# Substitutions in an antibody Fv against the protease Prp

The target was the ribosomal processing cysteine protease Prp from Spirochaetota: MITVMFNVYANGLLNTITISGHAEFDKKGKDIVCAAVSVLIQTFYMTLKQLDGLIVNLIDDKVFSVTIENDFKNYTETLYGICSFLLTGIYLLKKNYPDYIKIINKGVNNGTS

The starting Fv was: VH: EVQLVESGGGLVQPGGSLRLSCAASGFIIGIRLIHWVRQAPGKGLEWVASINVYARTISYADSVKGRFTISADTSKNTAYLQMNSLRAEDTAVYYCARVSPEGPGASLDYWGQGTLVTVSS VL: DIQMTQSPSSLSASVGDRVTITCRASQSIGNYLAWYQQKPGKAPKLLIYSASSLQSGVPSRFSGSRSGTDFTLTISSLQPEDFATYYCQQSYGSSVGGITFGQGTKVEIK

Predicted starting complex, target first:
Amino acid sequence: MITVMFNVYANGLLNTITISGHAEFDKKGKDIVCAAVSVLIQTFYMTLKQLDGLIVNLIDDKVFSVTIENDFKNYTETLYGICSFLLTGIYLLKKNYPDYIKIINKGVNNGTS
Amino acid sequence: EVQLVESGGGLVQPGGSLRLSCAASGFIIGIRLIHWVRQAPGKGLEWVASINVYARTISYADSVKGRFTISADTSKNTAYLQMNSLRAEDTAVYYCARVSPEGPGASLDYWGQGTLVTVSS
Amino acid sequence: DIQMTQSPSSLSASVGDRVTITCRASQSIGNYLAWYQQKPGKAPKLLIYSASSLQSGVPSRFSGSRSGTDFTLTISSLQPEDFATYYCQQSYGSSVGGITFGQGTKVEIK
Repeated sequence: MITVMFNVYANGLLNTITISGHAEFDKKGKDIVCAAVSVLIQTFYMTLKQLDGLIVNLIDDKVFSVTIENDFKNYTETLYGICSFLLTGIYLLKKNYPDYIKIINKGVNNGTS
Repeated sequence: EVQLVESGGGLVQPGGSLRLSCAASGFIIGIRLIHWVRQAPGKGLEWVASINVYARTISYADSVKGRFTISADTSKNTAYLQMNSLRAEDTAVYYCARVSPEGPGASLDYWGQGTLVTVSS
Repeated sequence: DIQMTQSPSSLSASVGDRVTITCRASQSIGNYLAWYQQKPGKAPKLLIYSASSLQSGVPSRFSGSRSGTDFTLTISSLQPEDFATYYCQQSYGSSVGGITFGQGTKVEIK
């Protein structure tokens, strides 16, 4: 079971997304569910890092966690697109592999300037 | 140009139902937050509900929870408020509003002109 | 729930006056506060977001400030078009992402 946990700012932009666990859909190296989640979250992180001046924090340990700090600079419109793409992909994977992905939507959980 | 146009208000008896629509143009509702805010005659503003379509987050005020349902149809760029079990205290002008992209908060930068809902015998 | 207590409920003022409206939050909300102007028969208009940031197209005579849980909207020199009702609104949020408005302040011509 892969767990995807996230929360958002009051404006709807993603604050933190955390990926943990394993889908166990197939063997290690052949698990297409794990591969799909991995590509989505790593591409998301790499795309954010292209936005000069945006503060993005990565934890890559037992979990994979990406946090966007609340100083969005002038990237807010771009971030809506990137966050929407990511979450659409995650929910599509949940729809197609409901027994292998758990989504925990923490909702709005503050962010201070 | 960003615009929001509410429709579907009218006169209804207590216990009745209405569906309000919020037609958006100049932005994509599928990637923004929409709020419904109401104002009883001569009274202040009261938040009713919100939807974030892509994050699949929906919230309701306690006063409407279980009776009202917010939804969206992204193909029509339109949000809806289904109002059931209406009471006299639901009489208000209903606004839909967009959350501003500026800052991490939920300030409301564009509002519709509102649609009147009157609940009386 | 976060309660917003707005004062005064009404005031009378003359053109050219400095007007101050306050809003107190029942708990810390950081800078997650907005101010709105509403004229009779019209939708509210956003004036200030993030406690002190001026919305595009809003005249510079409007300003917002914060001291702890106390927030202030100031109109430095009241103009005829500024007679309206003003609302504060918090968006620090709740577990369900709700927002809360103050009860409003009506600014009338003396």

The site spanned a target loop (Tyr9 to Leu14), a helical face (Thr76 to Tyr91) and the stretch from Asn105 onward. Below, antibody residues carry VH or VL, and all others belong to the target. Numbering is sequential along each chain.

All structures and binding effects were computed, and none was tested experimentally. Each round was built on the baseline, the best design up to that point.

## Round 1: VH Ile31 to Trp, VH Asn52 to His

Our calculations indicated that this pair was neutral toward complex formation. In CDR-H1, VH Trp31 extended packing from Ser84 to Tyr80 and Gly81, and in CDR-H2, VH His52 hydrogen-bonded to the Gly12 backbone. VH Leu33 lost Asn11 and Gly12, possibly offsetting those gains.

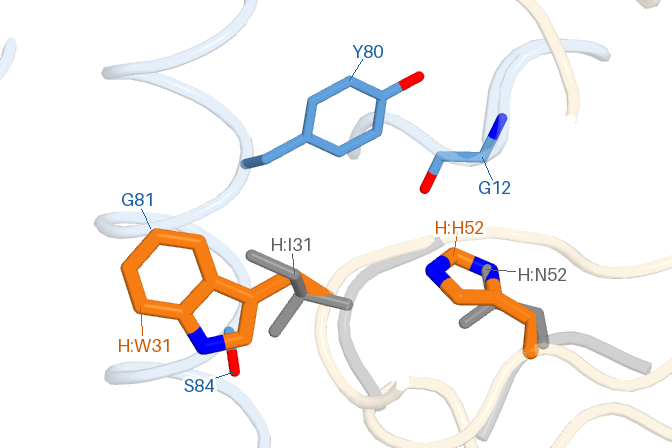
VH Ile31 to Trp and VH Asn52 to His near Gly12, Tyr80 and Ser84, with old side chains gray, new ones orange and target residues blue. These views use one predicted model apiece and draw its polar contacts as dashes; some don't hold up in repeat predictions, and the text doesn't count them.

## Round 2: VH Tyr54 to Gln, VH Gly103 to Ser

The thing to know about these substitutions is that they left the predicted interaction essentially alone. VH Tyr54 had hydrogen-bonded to the Gly12 backbone and packed against Cys83, Ser84 and Leu87, whereas glutamine kept only Ser84. VH Ser103 preserved a backbone bond to Asn11. The contacts did not explain why the losses were tolerated.

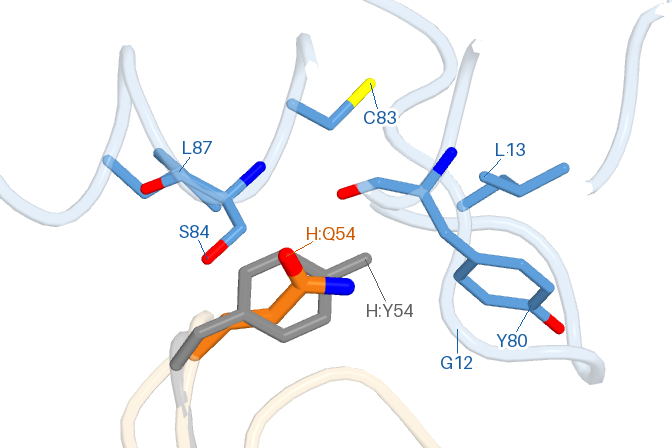
VH Tyr54 to Gln near Gly12, Cys83, Ser84 and Leu87.

## Round 3: VL Tyr32 to Phe, VL Tyr92 to Ile

This mutant was expected to bind about as avidly as the baseline. Without its hydroxyl, VL position 32 lost Thr112, while VL Ile92 took over the packing against Asn110. Neither tyrosine seemed essential.

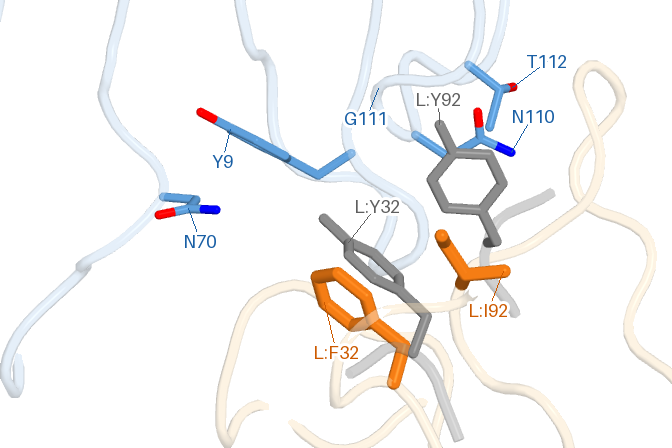
VL Tyr32 to Phe and VL Tyr92 to Ile near Asn110 and Thr112.

## Round 4: VH Asn52 to Leu, VL Ser95 to Gly

Our calculations indicated that these substitutions strongly favored complex formation, and both entered the baseline. VH Asn52 had only grazed Gly12, but leucine packed against it, plausibly because a nonpolar side chain is easier to bury there. VL Gly95 brushed Val108, where serine had made no lasting contact. VH Ile31 also gained Tyr80. The two substitutions' contributions could not be separated.

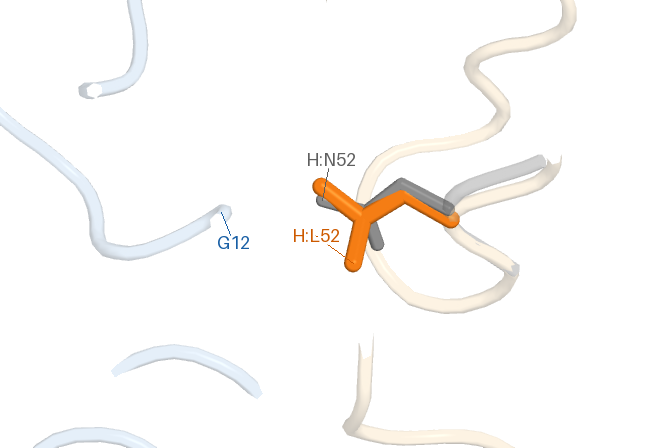
VH Asn52 to Leu beside Gly12.

## Round 5: VH Tyr54 to His, VL Tyr92 to Met

This pair greatly weakened the predicted interaction. VH His54 hydrogen-bonded to Ser84 but gave up Leu87 and the Gly12 bond. VL Met92 added contacts with Asn110 and Thr112. The cost may have come from VH position 54, although glutamine had shed the same contacts harmlessly in the starting design.

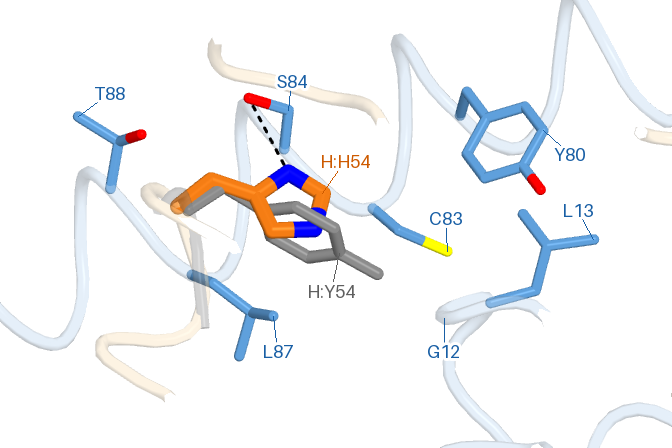
VH Tyr54 to His near Gly12, Ser84 and Leu87.

## Round 6: VH Pro104 to Ser, VL Tyr32 to His

This mutant was expected to bind much as the baseline did. In CDR-H3, VH Pro104 had packed against Tyr9, Asn70 and Phe72, with backbone bonds to Ala10 and Asn11. Serine made only a hydrogen bond to Asn70, and VL His32 lost Asn110 and Gly111. Why so much loss cost so little was unclear.

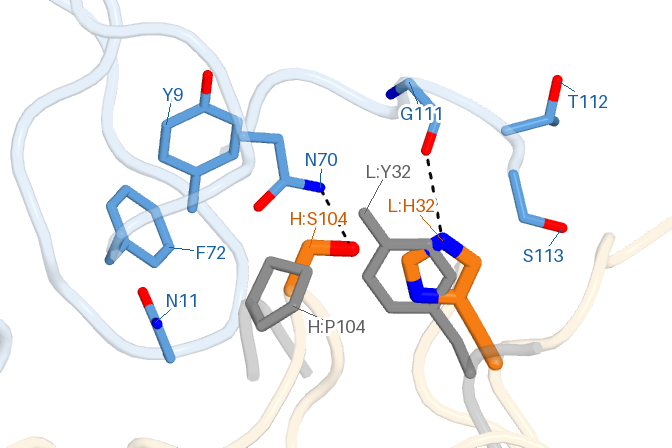
VH Pro104 to Ser and VL Tyr32 to His near Tyr9, Asn70 and Gly111.

## Round 7: VH Arg56 to Lys, VH Val99 to Met

Our calculations indicated that this pair disfavored complex formation. VH Lys56 still lay against Tyr91, and VH Met99 against Asn11. Unchanged partners left the decline unexplained, though lysine lacks arginine's flat guanidinium and methionine is more flexible than valine.

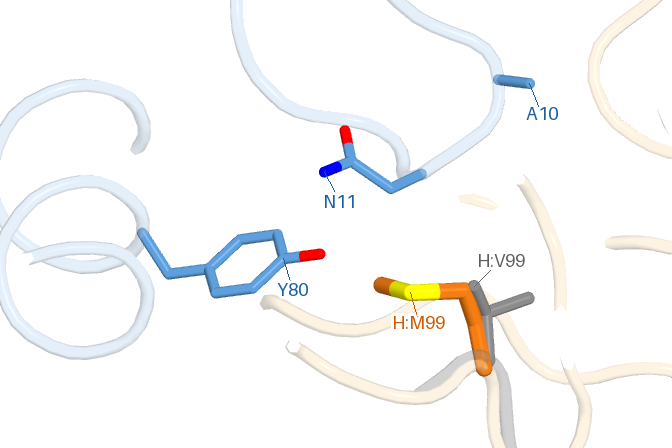
VH Val99 to Met near Ala10 and Asn11.

## Round 8: VH Arg56 to Tyr, VH Ala106 to Met

Together these substitutions sharply weakened the predicted interaction. VH Tyr56 retained Tyr91 and VH Met106 retained Ala10, but VH Val99 and VH Gly103 lost Asn11, and VH Ala55 lost its bond to Tyr91. The added bulk may have displaced neighboring residues.

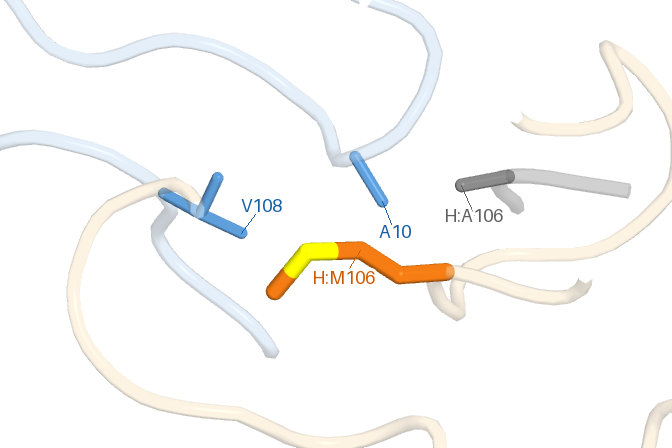
VH Ala106 to Met near Ala10 and Val108.

## Round 9: VH Thr57 to Val, VH Leu108 to Phe

This mutant was expected to bind more avidly and became the baseline. Swapping a hydroxyl for a methyl at VH position 57 traded a hydrogen bond to Asn105 for packing against Gly107. The VH Arg56 backbone now bonded to Asn105 instead, and VH Leu33 gained Ala10 and Gly12. VH position 108 made no stable target contact before or after, so any effect there was presumably indirect.

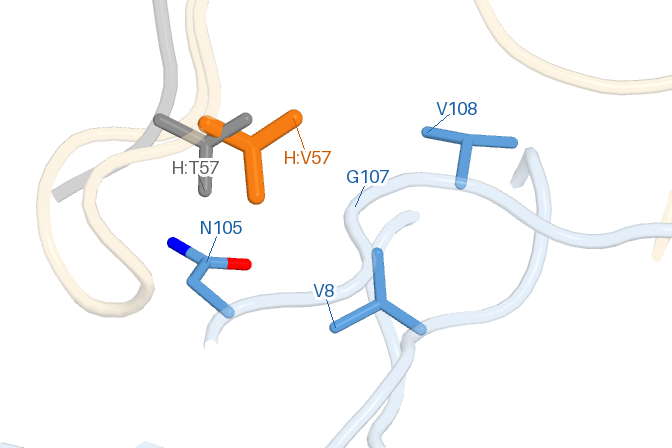
VH Thr57 to Val near Asn105 and Gly107.

## Round 10: VH Tyr54 to Asn, VL Tyr32 to Phe

Our calculations indicated that this pair strongly disfavored complex formation. VH Asn54 offered only a hydrogen bond to Ser84 in place of tyrosine's reach from loop to helix, and VH Leu52 lost its packing against Val8. VL Phe32 lost Asn110, but its earlier tolerance made VH Asn54 the likelier cause.

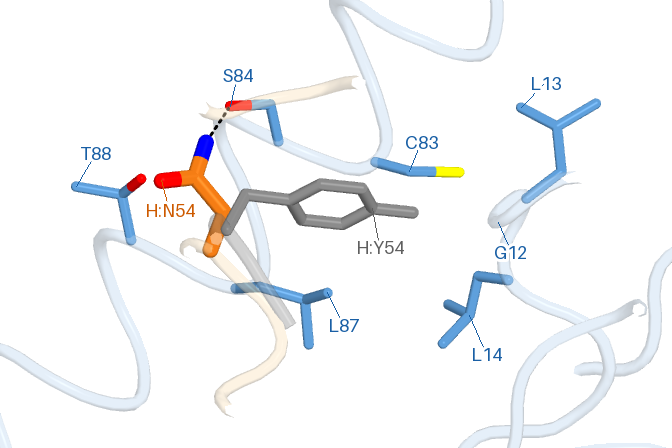
VH Tyr54 to Asn near Gly12, Ser84 and Leu87.

## Round 11: VH Ala55 to Leu, VH Val99 to Gly

These substitutions greatly weakened the predicted interaction, and no reliable pose emerged. VH Ala55 had bonded through its backbone to Asn105, and VH Val99 had packed against Asn11. Crowding by leucine or loosening of CDR-H3 by glycine was conceivable, but neither could be confirmed.

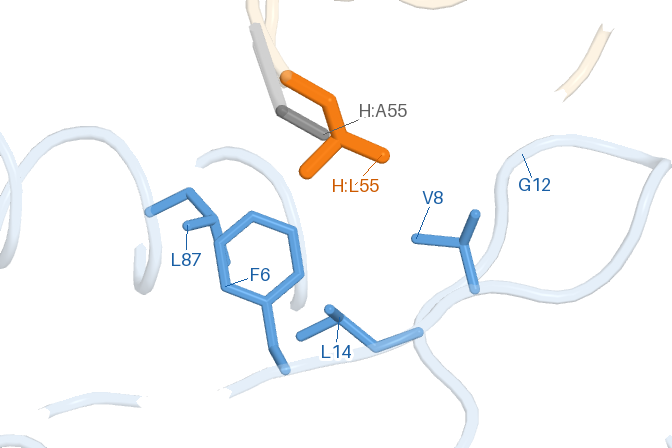
VH Ala55 to Leu near Phe6, Val8 and Leu87.

## Round 12: VH Arg32 to Lys, VH Leu33 to Ile

This mutant was expected to bind about as well as the baseline. VH Lys32 preserved the Glu77 salt bridge and Tyr80 packing, suggesting that either positive side chain served. VH Ile33 kept Asn11 and Gly12 but lost Ala10.

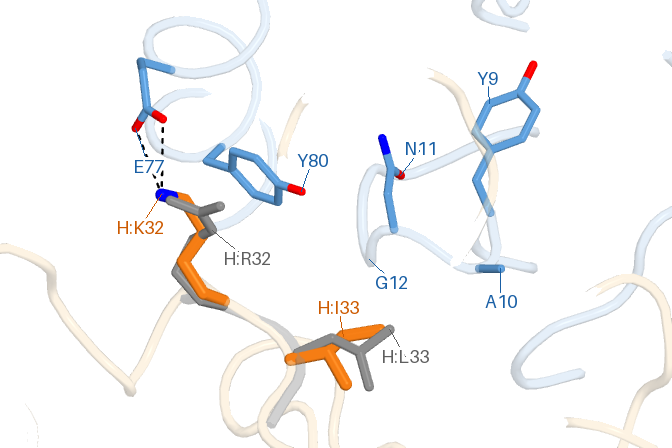
VH Arg32 to Lys and VH Leu33 to Ile near Asn11, Glu77 and Tyr80.

## Round 13: VH Arg56 to Gln, VH Pro101 to Leu

Our calculations indicated that this pair strongly disfavored complex formation. VH Gln56 kept Tyr91 and Asn105, and VH Leu101 packed against Thr76 and Tyr80, which proline had only skimmed. However, VH Leu33 lost Ala10 and VH Leu52 lost Val8. Removing arginine's charge or proline's rigidity may have outweighed the new packing.

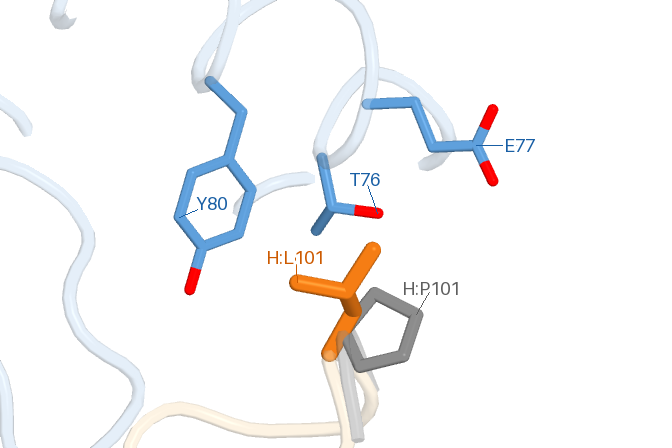
VH Pro101 to Leu near Thr76 and Tyr80.

## Round 14: VH Ile31 to Lys, VL Ser91 to Asn

These substitutions weakened the predicted interaction. VH Ile31 had packed against Ser84, but lysine only grazed it and Tyr80. VL Asn91 kept the backbone bond to Asn110. Poorer contact with the helix was a possible, unisolated cause.

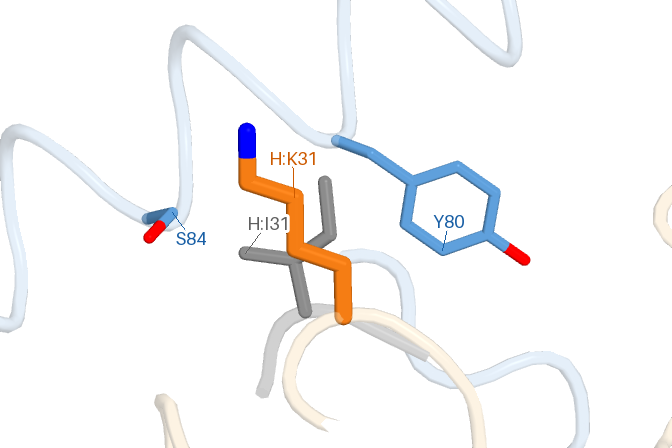
VH Ile31 to Lys near Tyr80 and Ser84.

## Round 15: VH Tyr54 to Asp, VL Gly95 to Thr

This mutant was expected to bind far less avidly than the baseline. VH Asp54 bonded only to Ser84, probably leaving a charge poorly accommodated near Leu87. Neighboring contacts with Val8, Ala10 and Asn105 also disappeared. VL Thr95 brushed Val108 just as glycine had.

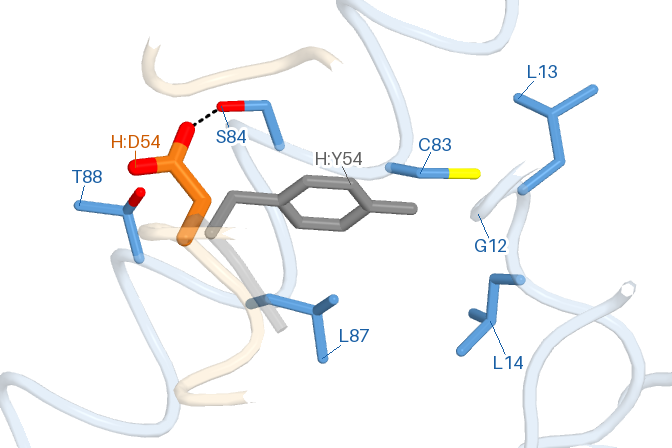
VH Tyr54 to Asp near Gly12, Ser84 and Leu87.

## Round 16: VH Ile31 to Arg, VH Pro104 to Ala

Our calculations indicated that this pair was neutral toward complex formation. VH Arg31 packed against Tyr80 instead of Ser84, so that position seemed able to take a charge. VH Ala104 retained proline's packing and backbone bonds, suggesting the ring was dispensable.

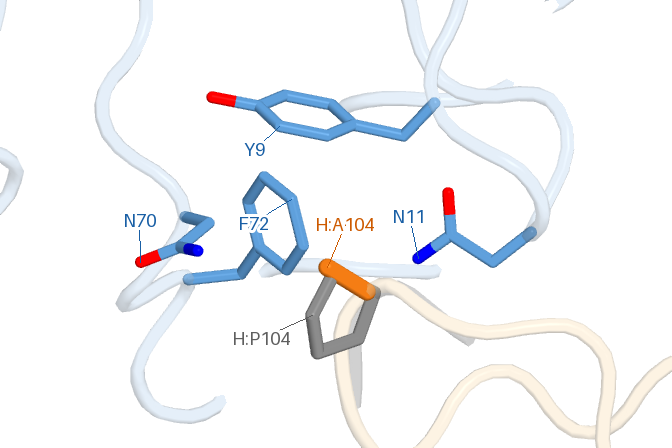
VH Pro104 to Ala near Tyr9, Asn11 and Asn70.

## Round 17: VH Leu33 to Val, VL Val96 to Thr

These substitutions strengthened the predicted interaction, and both were kept. The shorter VH Val33 held Asn11 but released Ala10 and Gly12, and VH Ala106 also lost Ala10. VL position 96 made no stable contact either way. The contacts did not account for the gain.

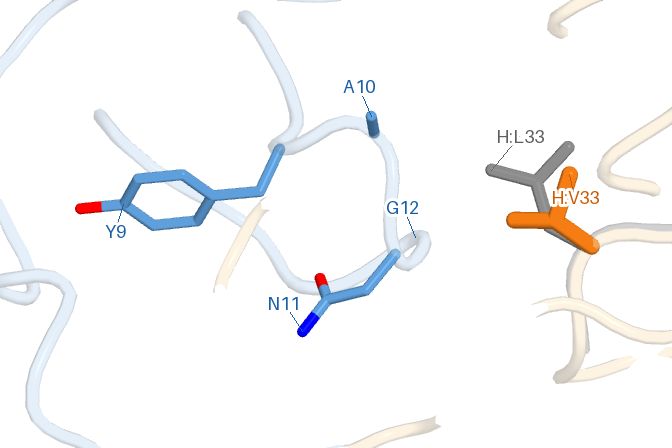
VH Leu33 to Val near Ala10, Asn11 and Gly12.

## The resulting Fv

The best design came from round 17: VH: EVQLVESGGGLVQPGGSLRLSCAASGFIIGIRVIHWVRQAPGKGLEWVASILVYARVISYADSVKGRFTISADTSKNTAYLQMNSLRAEDTAVYYCARVSPEGPGASFDYWGQGTLVTVSS VL: DIQMTQSPSSLSASVGDRVTITCRASQSIGNYLAWYQQKPGKAPKLLIYSASSLQSGVPSRFSGSRSGTDFTLTISSLQPEDFATYYCQQSYGSGTGGITFGQGTKVEIK

It carried VH Val33, VH Leu52, VH Val57, VH Phe108, VL Gly95 and VL Thr96. It was predicted to bind far better than the starting Fv, with a confidently modeled interface.

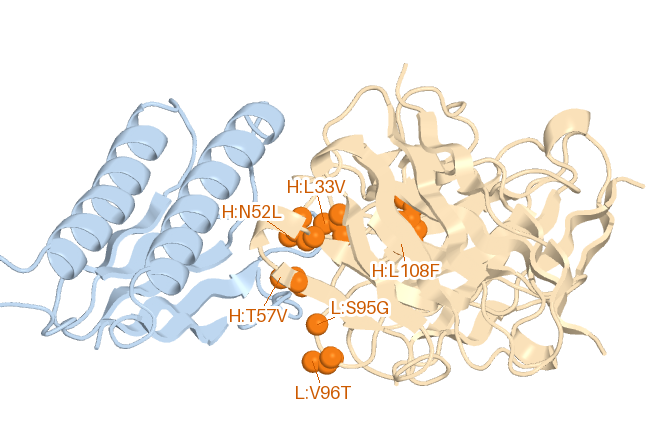
The final complex, with target pale blue, Fv pale orange and substituted side chains as orange spheres.

## What the target wants

The predictions favored nonpolar side chains in CDR-H2: VH Leu52 against Val8 and Gly12, VH Val57 against Gly107, and VH Tyr54 spanning the Gly12 backbone and the helix around Leu87. They also favored keeping VH Arg56 against Tyr91, a positive VH residue 32 opposite Glu77, and compact valines at VH 33 and 99 beside Asn11. CDR-H3 held the Ala10 and Asn11 region through backbone bonds, while VH 104 and VL 32 tolerated some change.

The predictions argued against His, Asn or Asp at VH 54, replacing VH Arg56, VH Val99 or VH Pro101, and adding bulk at VH 55 or 106. Because substitutions came in pairs, each single-position preference remained an inference.